# Side-chain preferences of a nanobody against a fungal Impact domain

The target is an Impact N-terminal domain-containing protein from Agaricomycetes, possibly a single domain of it.

Target sequence: MDDSSTKKSVGTLDSFIKSSRPPPEPLATSQEIRDRGSIFVANIYQATSPEEAKARINHLKHVVHGSRPASHEIAAWRCMVLKYGRTGLGGPDDFELRSGSTDDGENWAGGKVLKVMQIQAIIDAVVIVSRW

The site spans strand residues including L27, I44, R78, M80 and F95, helical residues including P92 and Q118 to Q120, and loop residues including L89 and A121 to I123. The binder is a nanobody, numbered sequentially along its chain, which the model initially cannot place with confidence.

Starting sequence: QVQLVESGGGLVQAGGSLRLSCAASGFTISTYTTRWYRQAPGKEREWVAAIFPGIDITYYADSVKGRFTISRDNAKNTVYLQMNSLKPEDTAVYYCNVINVGPSGKILFYWGQGTQVTVSA

The two are predicted to dock like this:
């Protein structure tokens, strides 16, 4: 018995109201790394869905960096999304991994960030590498 | 012979502190994301805190932020949850969970059996 359409309708209005609220602070921010004339800063945010990850990327890009835009906001996310009707208390079959990346105009860069997240077993997060 | 065992629960007065332990055997806990969950009577199990593998980046549910601290001791193969300024609404069974997705895409996922925390008014 799935009642998601009713929740979606109510959530749509609440989403507009909630989306005007500031998102949470990053879990961590790196020091500046200077390399061959560029400045890099990495930010990690909690994100439990691709939609939340994209919201963090957009907020960083357009709000946090709005007055001094980075030339690239390179990002990757890995989110363990709960399958419908599951509690999260069972085995791995309760979840599916939803992951992705964005190069933001810098070829292959998002895939490299994603690879690091895979090697480091980072989940339920979005990693954003800003380049100036 | 993989095992994940919580301990450190008990009865404590409001405002008090407890430290929970999640001890791993048969695998290296620092290669997994470790998360704490809790389940209060009559409620769904909810996420509380997490620590990333290999690095000490931590994050918390809003309801416990500033009061709870997750940490890891690699030498003891153990993750801790330090719980300060406890409130009656923190009463629950606390579970630790470890998860990693290996290079082949195989999910590695274990739960402990839980430890009871009871906070009296």

Every structure and outcome described here is computed, not measured. Each variant is built on the running best and compared with it.

## CDR3 and the adjoining loops

The first variant, P103V/F109M, changes two CDR3 residues whose contacts are unknown in the unplaced starting design. It comes out far ahead in the prediction and becomes the running best. V103 rests against the target's Q118 and I119, and M109 against G91, P92 and F95. Both nonpolar contacts may help anchor the loop, but their contributions cannot be separated.

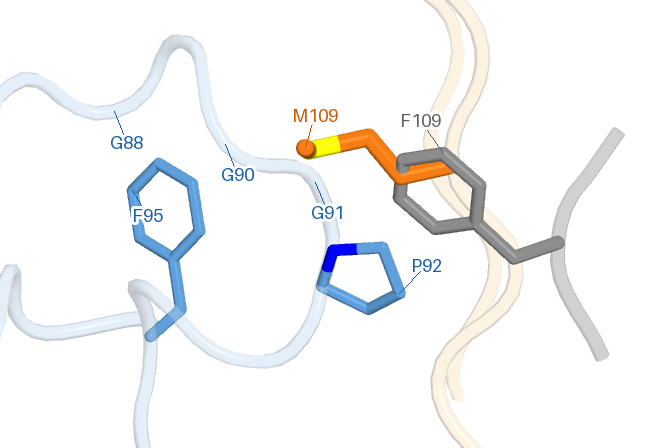
F109M near target G91, P92 and F95, with the old side chain gray, the new one orange and target residues blue. Each close-up shows one of several predicted models, with close polar atoms joined by dashes; some don't hold up in repeat predictions, and the text doesn't count them.

In CDR1, T33I replaces a threonine that grazes the target's A121 and I123. The variant scores far below the running best and has no reliable placement. Extra hydrophobic bulk may fit poorly here, despite the nonpolar neighbors.

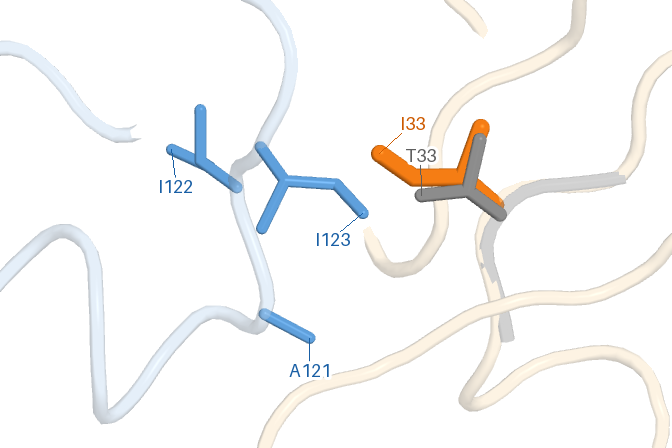
T33I beside target A121, I122 and I123.

F52W/M109H alters two hydrophobic contacts: CDR2's F52 lies against target L27, I44, I122 and A125, and M109 against G91, P92 and F95. Binding is predicted to weaken sharply, with no settled pose. Tryptophan may be too large, histidine too polar, or both.

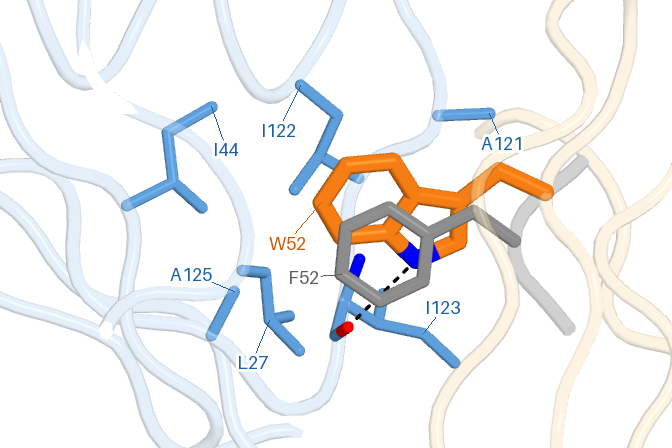
F52W among target L27, I44, I122 and A125.

M109D changes only the methionine on that G91, P92 and F95 patch. By the model, it is much less likely to bind, and its position becomes uncertain. A short, charged side chain probably makes a poor cover for this nonpolar surface.

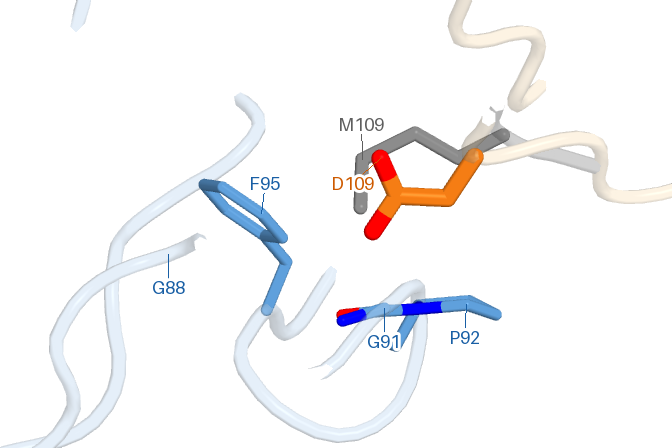
M109D laid onto the earlier pose, near target G91, P92 and F95.

Next comes Y59K/V101L. CDR2's Y59 touches target L27 and Q46, while CDR3's V101 contacts M80 and I123 and hydrogen-bonds to R78 through its backbone. The pair falls far behind in the prediction and cannot be placed reliably. Losing the ring or crowding the valine's space could each be responsible.

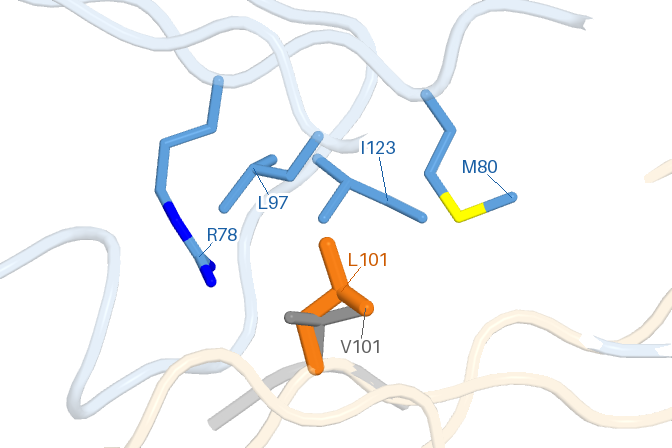
V101L with target R78, M80, L97 and I123.

Y59T removes the same ring from target L27 and Q46, this time alone. It scores far below the running best, without a dependable pose. Threonine keeps a hydroxyl, so the tyrosine's reach and flat surface are probably what matter.

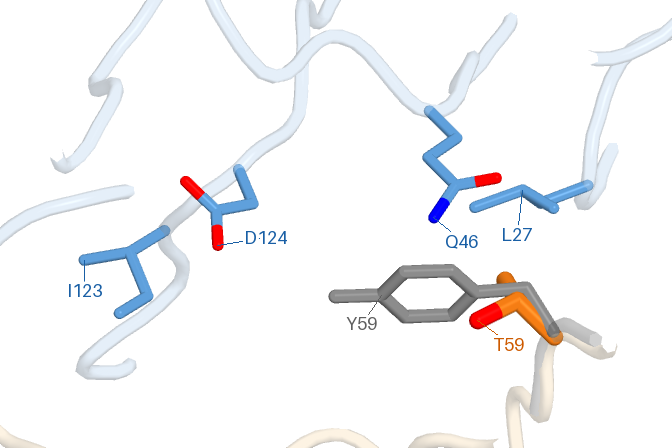
Y59T near target L27 and Q46.

## CDR3 along R78 and M80

I99V shortens a CDR3 residue that touches the target's M80 and I123. This swap is predicted to strengthen binding and is carried forward. V99 keeps only the I123 contact in this model, so the contacts do not explain the gain; the smaller side chain may let its neighbors settle.

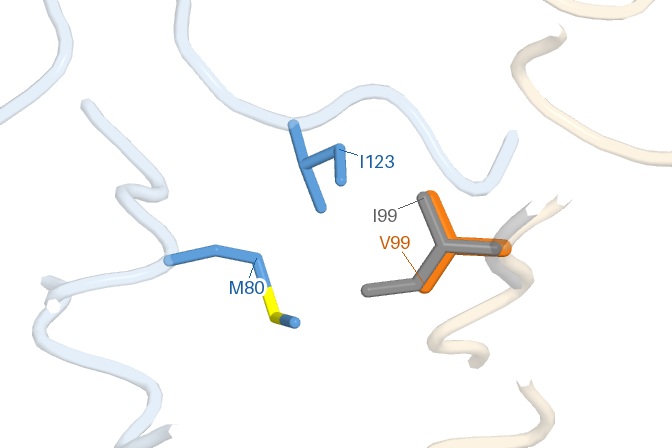
I99V beside target M80 and I123.

G102P/V103P puts prolines in place of G102, whose backbone hydrogen-bonds to target R78, and V103, which meets Q118 and I119. The variant comes out behind in the prediction. P102 only brushes R78, and P103 has no consistent contact. Consecutive prolines may stiffen the loop into a less suitable shape.

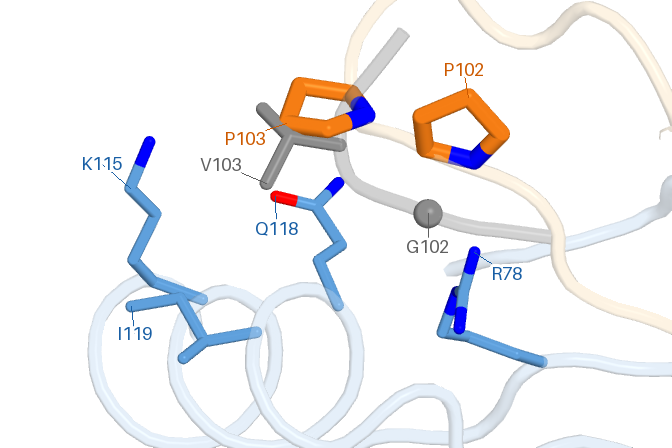
G102P/V103P with target R78, K115, Q118 and I119.

P53F/G102K changes CDR2's P53, which rests on target A121, along with the glycine bonded to R78. It scores far below the running best. F53 reaches both Q120 and A121, T33 gains a hydrogen bond to the A121 backbone, and M109 picks up M80. However, K102 finds no lasting partner, and the binder's F52, V101 and V103 lose target I44, I123 and I119, respectively. The interface appears to shift, trading away hydrophobic contacts.

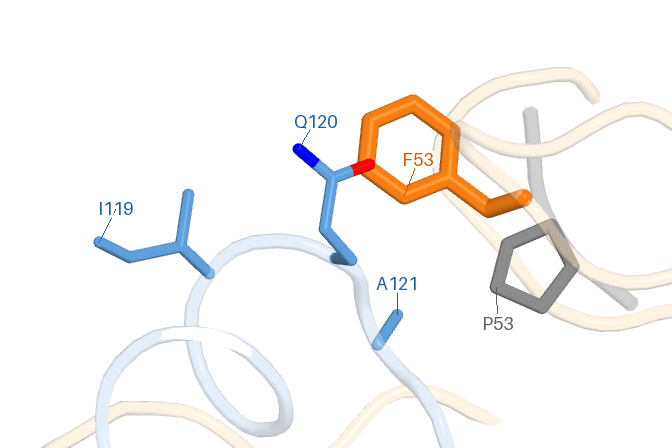
P53F near target I119, Q120 and A121.

F52D/G102V replaces the ring in the target's L27, I44, I122 and A125 cluster and the glycine at R78. The model finds it much less likely to bind and gives no trustworthy placement. A buried charge or a constrained backbone could each account for this.

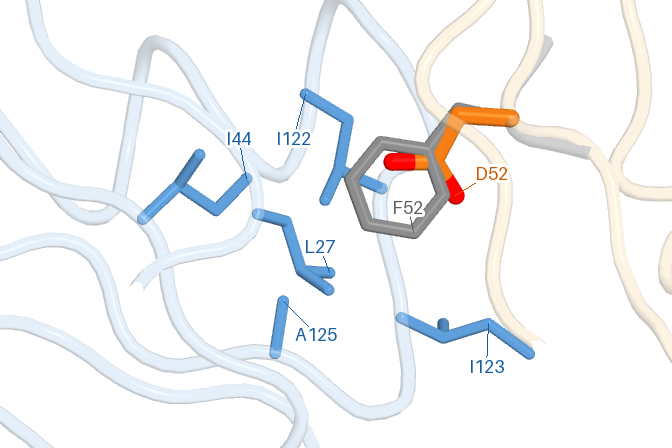
F52D laid onto the earlier pose, among target L27, I44, I122 and A125.

G102L tests the glycine at target R78 by itself. Predicted binding weakens greatly. L102 makes no stable contact, V101 loses both its R78 hydrogen bond and I123, and V103 loses Q118. Glycine probably permits a backbone shape or close approach on which its neighbors depend.

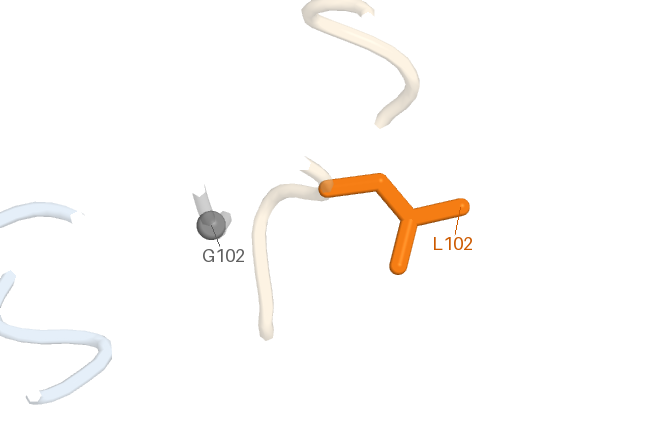
G102L with the old binder laid onto the new pose, where no target residue is close enough to draw.

## The A121 loop and the F95 patch

P53Q/V99I replaces the proline on target A121 and restores isoleucine at the position touching I123. It lands far behind in the prediction, with no clear pose. Since earlier designs held a pose with I99, the flexible, polar glutamine is the likelier cause, though it is not tested alone.

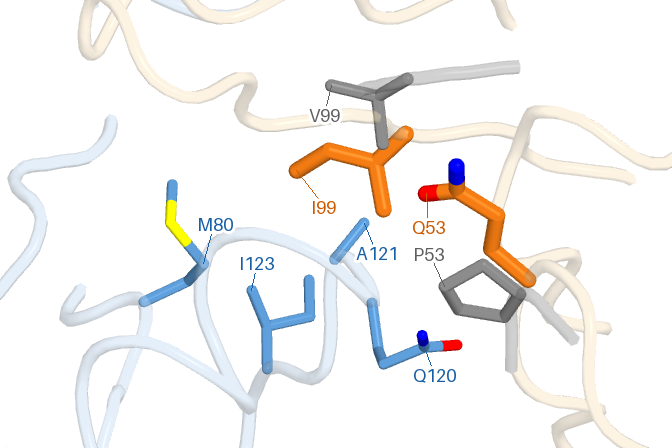
P53Q/V99I with target M80, Q120, A121 and I123.

T31S/M109A trims CDR1's T31, which just reaches target A121, and the methionine over G91, P92 and F95. The variant scores far below the running best, and its placement is uncertain. Alanine is probably too short to cover the patch, although the serine may contribute.

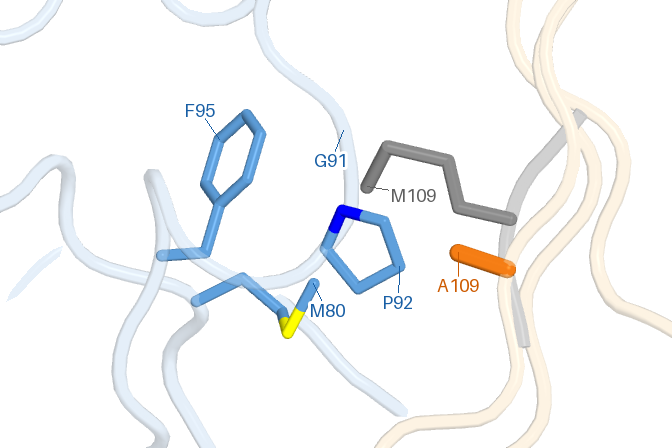
M109A near target M80, G91, P92 and F95.

T33D/G54R introduces charges at T33, in light contact with target A121 and I123, and at CDR2's G54, which has no regular partner. It comes out ahead in the prediction and becomes the running best. D33 now lies against I123, and R54 against Q120. Neither forms a salt bridge with the target, so added contact is a plausible explanation, but neither swap can be credited alone.

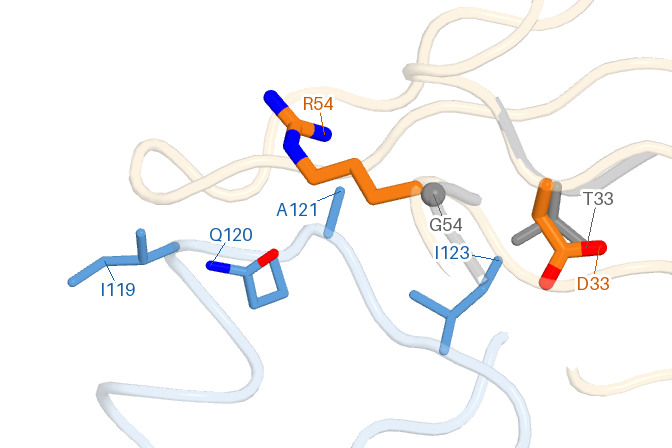
T33D/G54R beside target Q120, A121 and I123.

G102D/M109Y swaps the glycine bonded to target R78 and the methionine on G91, P92 and F95. It is predicted to weaken binding severely, and no reliable pose emerges. Any attraction between aspartate and R78 seems insufficient to offset losing the glycine, adding a bulky ring, or both.

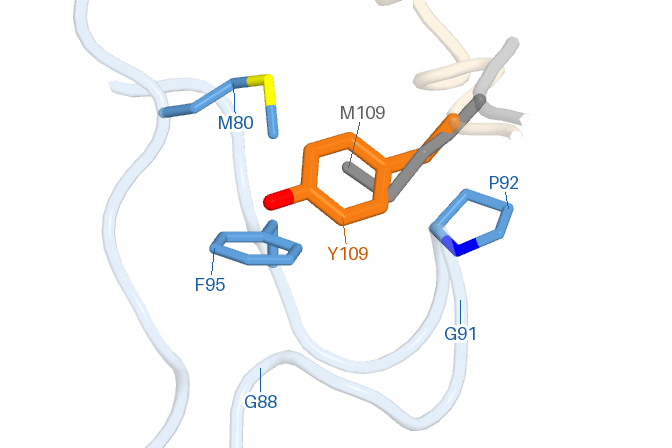
G102D/M109Y laid onto the earlier pose, near target M80, G91, P92 and F95.

## The assembled interface

The best design overall carries T33D/G54R/I99V/P103V/F109M. It scores far above the start and has a confidently predicted interface.

Final sequence: QVQLVESGGGLVQAGGSLRLSCAASGFTISTYDTRWYRQAPGKEREWVAAIFPRIDITYYADSVKGRFTISRDNAKNTVYLQMNSLKPEDTAVYYCNVVNVGVSGKILMYWGQGTQVTVSA

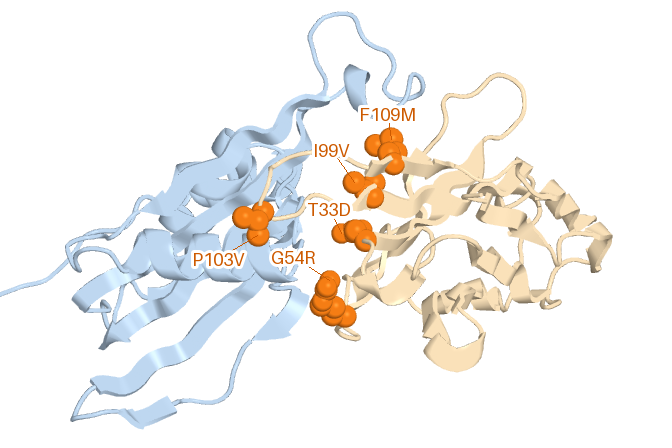
The final complex, with the target pale blue, the binder pale orange and side chains that differ from the start as orange spheres.

The predictions favor closely fitted hydrophobic contacts. In CDR3, V99 and V101 cover target M80 and I123, V103 meets Q118 and I119, and I107 and the long, uncharged M109 share P92 and F95. The backbones of V101 and G102 hydrogen-bond to target R78, and glycine appears to be needed at position 102. In CDR2, the favored residues are phenylalanine at 52 against target L27, I44 and I122, proline at 53 against A121, and tyrosine at 59 against L27 and Q46.

Charge is accommodated at the binder's D33 and R54. Its R35 forms a salt bridge with target D124, I57 touches L27 and A28, and framework R45 and W111 contact L89, though no variant tests these four. The predictions argue against aspartate at 109, isoleucine at 33, losing the ring at 59 and adding a side chain at 102. Paired swaps also suggest, less firmly, leaving F52, P53 and V101 unchanged.